Biochemist: The target is the FAD assembly factor SdhE from Pseudomonadota: MSESRPAVDDAEGAGGNFPDDAGNLQSARIAWRCRRGLLELDLWLGGFWAAQRATLRSRETAAFVRLLALSDMEILDRLHGRSAPDDADVDALIQRLKNFREAK

The starting nanobody, numbered sequentially along its chain, is: EVQLLESGGGEVQPGGSLRLSCAASGFTVSNNMMSWYRQAPGKQREWVSTILFDGSTYYAESVKGRFTISRDNAKNTLYLQMSSLRAEDTAVYYCAKDDPNSLSLGDEAIAYWGQGTLVTVKP

Backbone model:
């Protein structure tokens, strides 16, 4: 159900009510970190961010950043259900990512 | 070895235009997140504009509509086209390369800075 807003000036989704400058930069860095050089991850992570970043609350965005700090194989293991739960916010975000891909 | 070399600064009248260039070596501009920052005398360095690998562009509110970031992949060069310049745009402008491995989302995530080029807009 979540929809992205038009791309121009959509910094609010990444930064809440922060100044445009900080929100724009933060959003740019997250989008950059979604690019892994693996097609599956690029489509999954990048597509999710582009479509749903405006709907993420700060806690969810922080969890996404923590997920992006993992290696590609660790991210894939979590997305494919091959890891034990350990971080409740990241685990909830993983479920959101799975739902995003299934709705395709 | 990564190097960033800015040029194109100078003096200009209010309402004028300048184009800044940043020649990069040691990496490919189009595969990276590249930014412009500026620092006015006595102030902290502030973000101006960013371009991502996919061509997406982002701007500080103070420069939206007046500045355009772009790149030339064949020349491995980043540009900042500045128009409608105002006295408050007077600053040293820096080219910056993001660190893809940083955990920071702030300017601490910058891996390399150029030496800067001075833009002076006369009052």
């Amino acid at each position: 159900m979540s929809e992205s807003r038009p791309a121009v000036d959509d910094a609010e989704g990444a930064g809440g009510n922060f100044p445009d400058d900080a929100g724009n930069l933060q959003s740019a860095r997250i989008a950059w970190r979604c690019r892994r050089g693996l097609l599956e991850l690029d489509l999954w992570l990048g597509g999710f961010w582009a479509a749903q970043r405006a709907t993420l609350r700060s806690r969810e965005t922080a969890a996404f950043v923590r997920l992006l700090a993992l290696s590609d194989m660790e991210i894939l293991d979590r997305l494919h259900g091959r890891s034990a739960p350990d971080d409740a916010d990241v685990d909830a975000l993983i479920q959101r990512l799975k739902n995003f891909r299934e709705a395709k | 070895e990564v190097q960033l070399l800015e040029s194109g600064g100078g003096e200009v009248q209010p309402g004028g235009s300048l184009r800044l260039s940043c020649a990069a070596s040691g990496f490919t501009v189009s595969n990276n997140m590249m930014s412009w920052y500026r620092q006015a005398p006595g102030k902290q360095r502030e973000w101006v504009s960013t371009i991502l690998f996919d061509g997406s562009t982002y701007y500080a509110e103070s420069v939206k509509g007046r500045f355009t970031i772009s790149r030339d992949n064949a020349k491995n060069t980043l540009y900042l086209q500045m128009s409608s310049l105002r006295a408050e745009d007077t600053a040293v402008y820096y080219c910056a390369k993001d660190d893809p491995n940083s955990l920071s989302l702030g300017d601490e995530a910058i891996a390399y800075w150029g030496q800067g080029t001075l833009v002076t807009v006369k009052p």

Every structure and binding outcome here is a prediction, with no measurement behind it.

What does M33F, in the binder's CDR1, do?

Structural biologist: The modelled interaction gets stronger, and this becomes the running best. Met33 lies against the target's helical residues Ala28, Arg29 and Trp32, and Phe33 keeps the latter two. A rigid ring may fit against arginine and tryptophan better than a flexible methionine does.

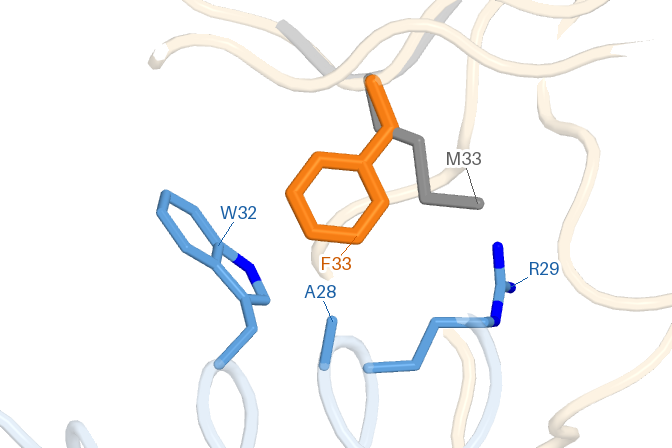
M33F is shown by target Ala28, Arg29 and Trp32, with the old side chain gray, the new one orange and target residues blue. Throughout, dashed lines are the polar contacts of just the one model drawn; only those that persist from model to model count as bonds in the text.

Biochemist: With Phe33 in place, what about F53K in CDR2 and L103W in CDR3?

Structural biologist: They weaken the modelled interaction, so neither is kept. In the running best, Phe53 rests on target Trp32, and Leu103 on target Arg33 and Ala69. The variant cannot be placed reliably. Lysine may be unwelcome near an arginine-rich helix, or tryptophan too bulky, but their effects cannot be separated.

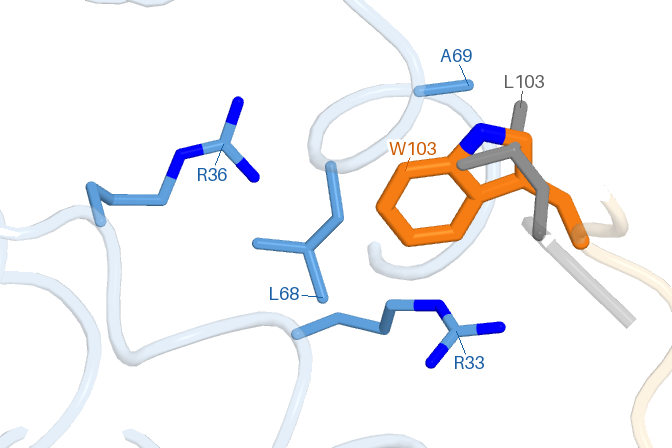
L103W appears with target Arg33, Arg36, Leu68 and Ala69.

Biochemist: How does Y58E, in CDR2, fare?

Structural biologist: The modelled interaction becomes far weaker. Tyr58 covers the target's Asp21, Asn24 and Leu25, and with glutamate no dependable pose emerges. The likely cost is losing a ring while bringing negative charge close to that aspartate. Tyrosine stays.

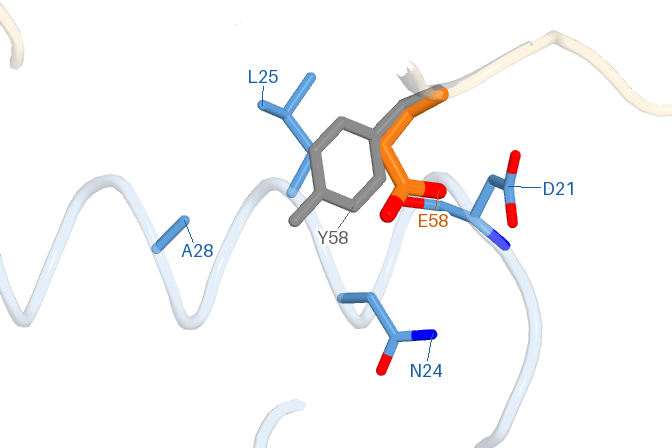
Y58E is overlaid on the earlier pose beside target Asp21, Asn24, Leu25 and Ala28.

Biochemist: And Y58F together with D98E in CDR3?

Structural biologist: Predicted strength is about the same, and the running best stands. Phe58 covers the same patch as tyrosine, suggesting that the hydroxyl is dispensable. Glu98 preserves Asp98's salt bridge to target Arg29. Binder Ser102 also gains a backbone hydrogen bond with target Arg33, without evident benefit.

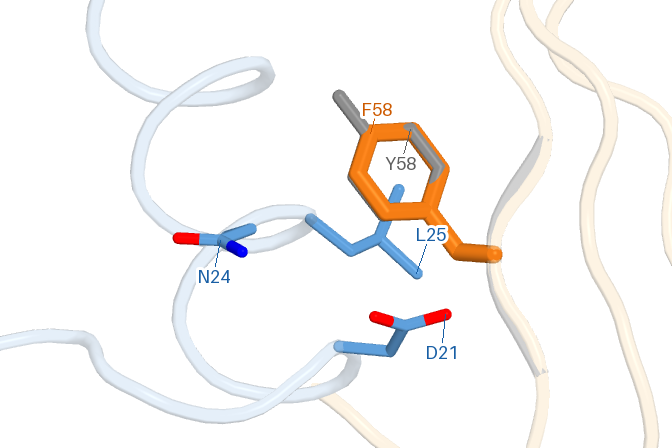
Y58F is drawn with target Asp21, Asn24 and Leu25.

Biochemist: What happens with L52Y in CDR2?

Structural biologist: It makes the modelled interaction much weaker and is dropped. Leu52 only grazes target Leu25 and Ala28, and the tyrosine variant has no trustworthy placement. I infer that there is too little room here for a large ring.

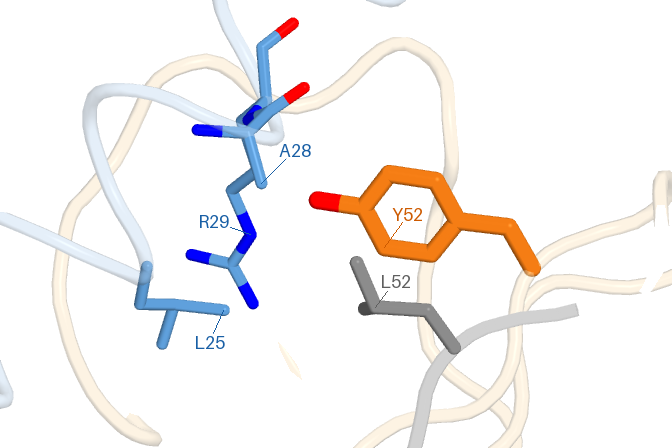
L52Y is shown near target Leu25, Ala28 and Arg29.

Biochemist: What about F53P with D107V in CDR3?

Structural biologist: This design has a stronger modelled interaction and becomes the running best. Pro53 sits against target Trp32, as phenylalanine does, while binder position 107 has no consistent partner before or after. The contacts don't explain the gain. Proline might stiffen CDR2, but either substitution could be responsible.

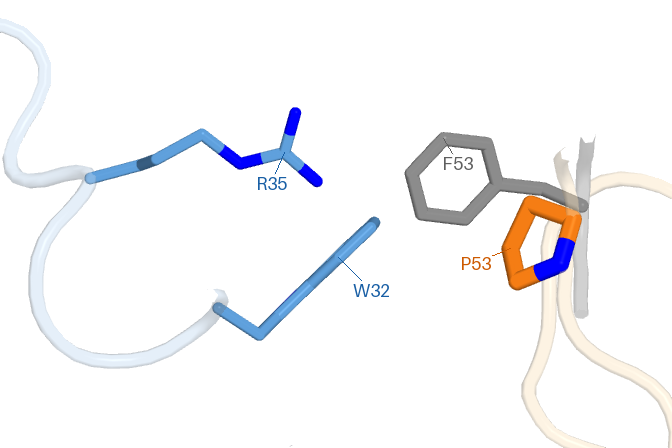
F53P appears beside target Trp32 and Arg35.

Biochemist: On that background, how do Y58D and the CDR3 substitution S102F do?

Structural biologist: The modelled interaction weakens sharply, and both are discarded. Beforehand, Tyr58 lies on target Asp21, Asn24 and Leu25, and Ser102 shares a backbone hydrogen bond with target Arg29. Afterwards the pose is too uncertain to read. Aspartate plausibly has the same drawbacks as glutamate at 58, though Phe102 may contribute.

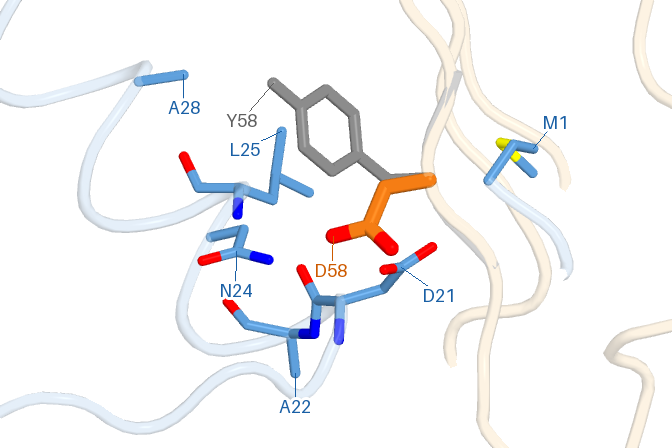
Y58D is overlaid on the earlier pose near target Asp21, Asn24 and Leu25.

Biochemist: What does L105P do in CDR3?

Structural biologist: It leaves the modelled interaction essentially unchanged, so leucine stays. Leu105 presses against target Gln26, which proline only brushes. The pose shifts, and binder Leu103 gains a backbone hydrogen bond with target Gln26 and packing against Ile30 and Arg33, perhaps offsetting the loss.

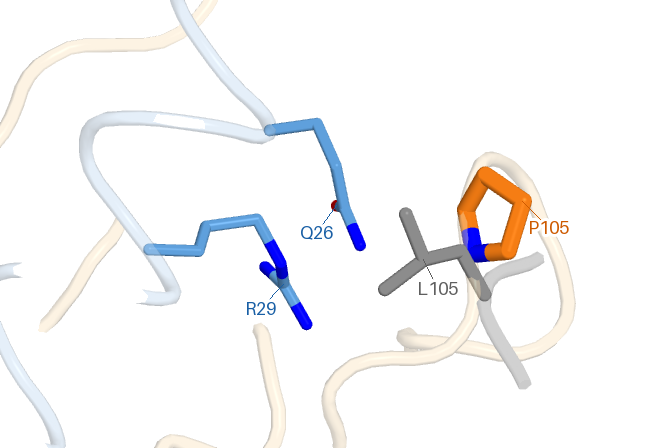
L105P is drawn with target Gln26 and Arg29.

Biochemist: And T57W in CDR2 with D99K in CDR3?

Structural biologist: The modelled interaction gets weaker, and the running best holds. Thr57 lightly touches target Asp21, and Asp99 has a backbone hydrogen bond with target Arg29. Neither replacement holds a steady contact, although binder Leu103 picks up target Arg33. Reversing a charge near those arginines could be the problem, but that substitution isn't isolated.

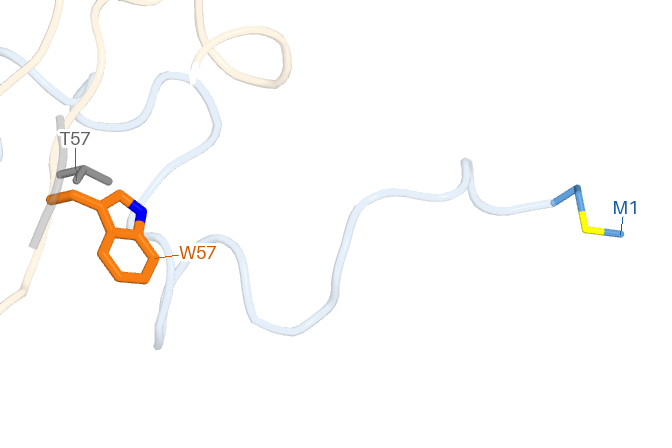
T57W is shown with target Met1.

Biochemist: How about the CDR2 neighbours Y58W and Y59H?

Structural biologist: Together they weaken the modelled interaction and are left behind. The binder repositions, with Trp58 meeting target Ala28 instead of Asp21, Asn24 and Leu25. His59 loses Tyr59's backbone hydrogen bond with target Asp21. The larger ring may not fit where tyrosine does, though either change could move the loop.

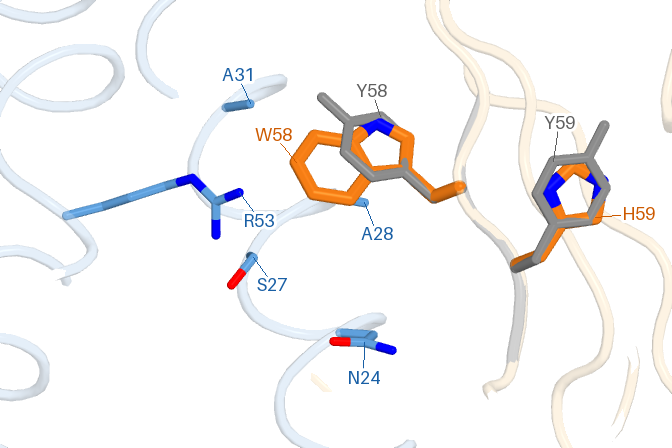
Y58W and Y59H appear with target Asn24, Ser27, Ala28 and Ala31.

Biochemist: What comes of Y58H with A109E in CDR3?

Structural biologist: A weaker modelled interaction, so neither carries forward. In an altered pose, His58 retains only a glancing contact with target Asn24, and Glu109 loses alanine's faint contact with target Arg29. Histidine, smaller and more polar, probably covers tyrosine's patch poorly, but Glu109 may share the blame.

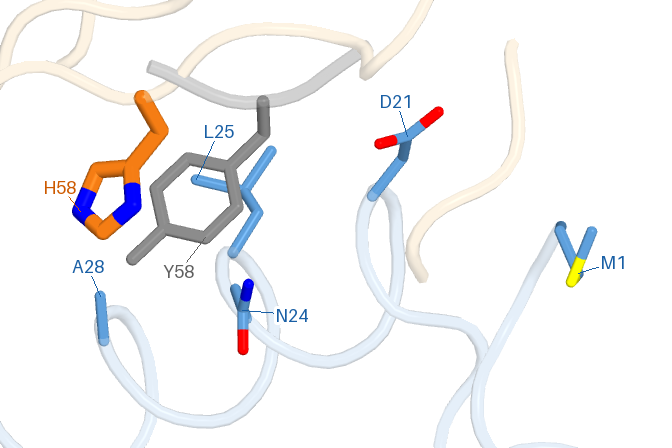
Y58H is drawn near target Asp21, Asn24, Leu25 and Ala28.

Biochemist: What about F33W with D98S?

Structural biologist: The modelled interaction weakens, and both are set aside. As the pose moves, Trp33 adds target Ala28 to phenylalanine's partners, Leu25, Arg29 and Trp32, and binder Glu61 meets target Asp20. Ser98, however, only skims target Arg29, where aspartate forms a salt bridge. Extra packing may be unable to replace that charge pair.

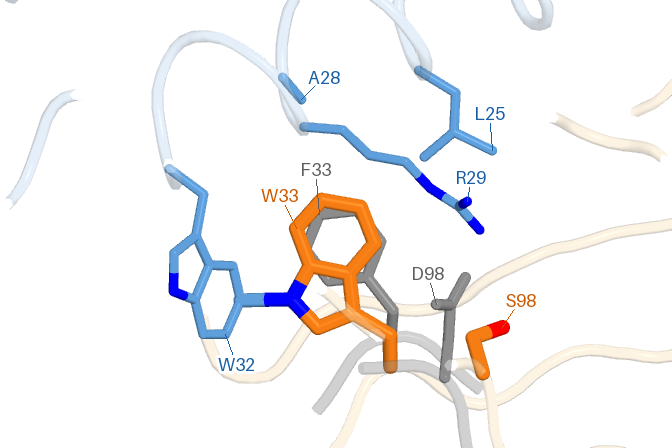
F33W and D98S are shown with target Leu25, Ala28, Arg29 and Trp32.

Biochemist: And L103F alone?

Structural biologist: Predicted strength holds about level, and the running best remains. Leu103 contacts target Ala69, whereas Phe103, in a shifted pose, reaches target Ile30, Arg33, Val65 and Leu68. Broader hydrophobic contact brings no clear advantage here.

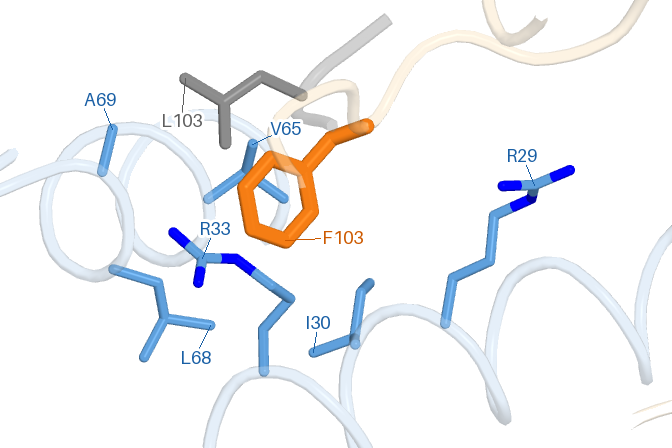
L103F appears among target Ile30, Arg33, Val65, Leu68 and Ala69.

Biochemist: How does the design with L52S and L103D fare?

Structural biologist: Its modelled interaction is far stronger, making it the running best. Ser52 gives up leucine's marginal contacts with target Leu25 and Ala28, and binder position 103 moves from target Ala69 to Arg66. The binder settles differently: its Phe33 gains target Ala28, while its Asp98 gains a salt bridge and its Asp99 a backbone hydrogen bond, both with target Arg33. A small residue at 52 may allow this seating, and an acid at 103 should suit the nearby arginines, but neither can be credited alone.

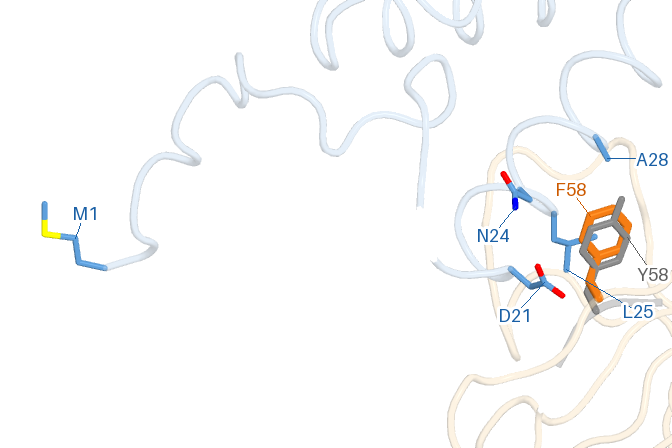
Y58F is drawn beside target Asp21, Asn24, Leu25 and Ala28.

Biochemist: Stepping back to the design that comes just before that one, when the running best still has Leu52 and Leu103, what do Y58F and L105E do?

Structural biologist: They leave the modelled interaction about level and are not adopted. Phe58 again covers target Asp21, Asn24 and Leu25. Glu105 keeps leucine's contact with target Gln26 and adds a hydrogen bond to it, so that pose seems to tolerate a polar residue there. The design with L52S and L103D is the one carried onward.

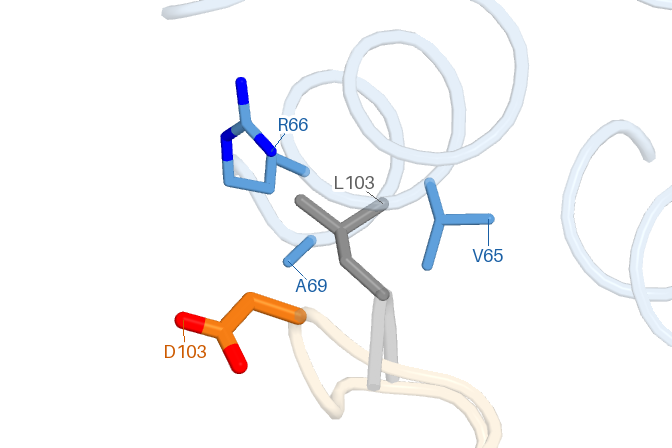
L103D is shown with target Val65, Arg66 and Ala69.

Biochemist: With Ser52 and Asp103 in place, what do D98E and L105P do?

Structural biologist: The modelled interaction gets weaker, so neither stays. Leu105 now nestles among target Gln26, Arg29, Ile30 and Val65, with a backbone hydrogen bond to Arg29, while proline merely brushes Gln26. Glu98 bridges to target Arg29 but not Arg33. The pose changes, binder Asp99 and Pro100 lose their backbone hydrogen bonds with target Arg33, and binder Asp103 leaves target Arg66. Substitutions tolerated in earlier designs apparently suit this arrangement less well, at least together.

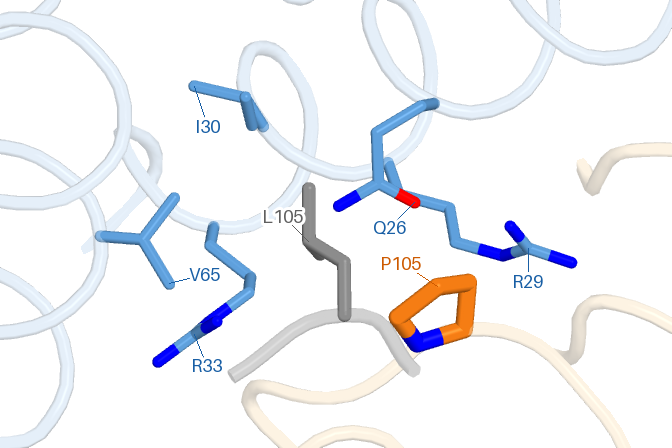
L105P appears with target Gln26, Arg29, Ile30, Arg33 and Val65.

Biochemist: What about F33M with L105E?

Structural biologist: That pair greatly weakens the modelled interaction and is rejected. Met33 loses target Leu25, and Glu105 keeps only target Gln26. The binder shifts, losing the Asp98 salt bridge and Ser104 backbone hydrogen bond to target Arg33. New contacts from binder Asn31 and Asn32 to target Trp32, and binder Tyr58 to target Ala28, don't compensate. Both the missing ring and a charge facing target Ile30 and Val65 could matter.

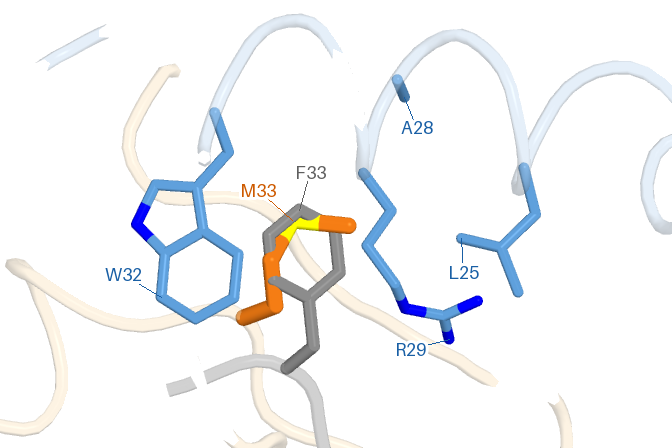
F33M is drawn with target Leu25, Ala28, Arg29 and Trp32.

Biochemist: And F33Y with G106Y in CDR3?

Structural biologist: The modelled interaction is much weaker, leaving the running best in place. Tyr33 still lies against target Leu25, Arg29 and Trp32, and exchanges packing on Ala28 for a hydrogen bond to its backbone. Tyr106 just reaches target Gln26, whereas glycine has no regular partner. These contacts don't account for so large a drop. Burying a hydroxyl may be costly, or the loop may need glycine's flexibility.

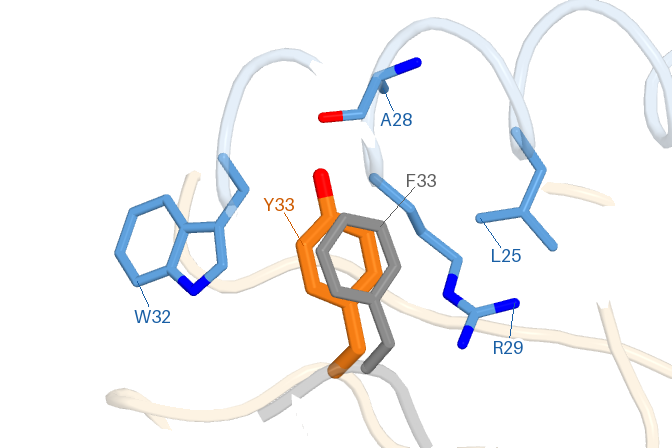
F33Y is shown beside target Leu25, Ala28, Arg29 and Trp32.

Biochemist: What does Y58N do?

Structural biologist: It weakens the modelled interaction, so tyrosine is retained. Asn58 hydrogen-bonds to target Asp21 and still touches Leu25, but loses Asn24. The binder's framework Trp47 also loses target Asp21. A new polar bond seems a poor exchange for the ring's broad surface.

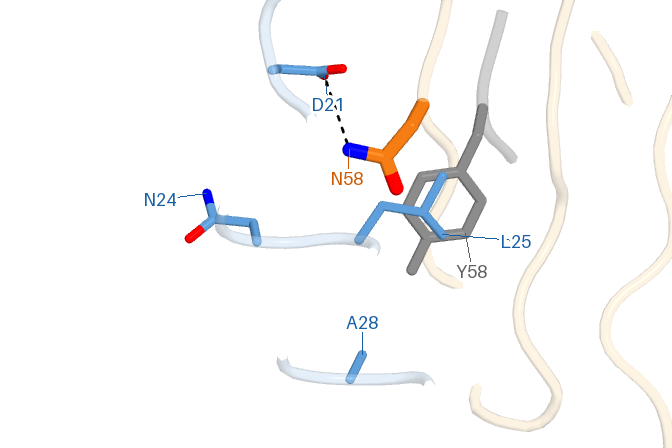
Y58N appears near target Asp21, Asn24, Leu25 and Ala28.

Biochemist: Which design is best overall?

Structural biologist: The one carrying M33F, L52S, F53P, L103D and D107V, whose modelled interaction is far stronger than the starting design's: EVQLLESGGGEVQPGGSLRLSCAASGFTVSNNFMSWYRQAPGKQREWVSTISPDGSTYYAESVKGRFTISRDNAKNTLYLQMSSLRAEDTAVYYCAKDDPNSDSLGVEAIAYWGQGTLVTVKP

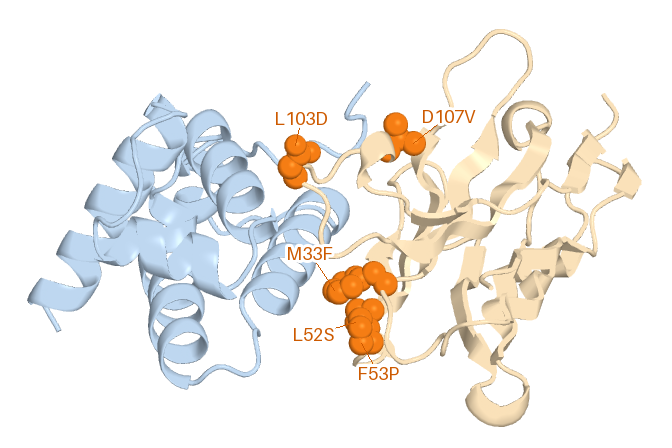
The final complex has the target in pale blue, the binder in pale orange and side chains that differ from the start as orange spheres.

Biochemist: So what does this target want from a binder?

Structural biologist: The predictions favor hydrophobic packing along its helical surface from Asp21 to Arg33, with acids near its arginines. Binder position 33 does best with phenylalanine, spanning target Leu25, Ala28, Arg29 and Trp32. Position 58 prefers tyrosine or phenylalanine over target Asp21, Asn24 and Leu25. Around them, binder Trp47 and Thr50 rest on target Leu25, binder Pro53 meets target Trp32, and binder Lys64 pairs with target Asp21.

In CDR3, they favor Asp98 bridging target Arg29 and Arg33, a loop shape that offers backbone hydrogen bonds to that Arg33, and Leu105 against target Ile30 and Val65. Small Ser52 and acidic Asp103, the latter beside target Arg66, are favored as a pair.

They argue against acids or small polar residues at 58 and a bulky ring at 52. Less certainly, because the evidence comes from paired substitutions, they disfavor losing the acid at 98, placing lysine at 99, or replacing Leu105 once it is closely packed.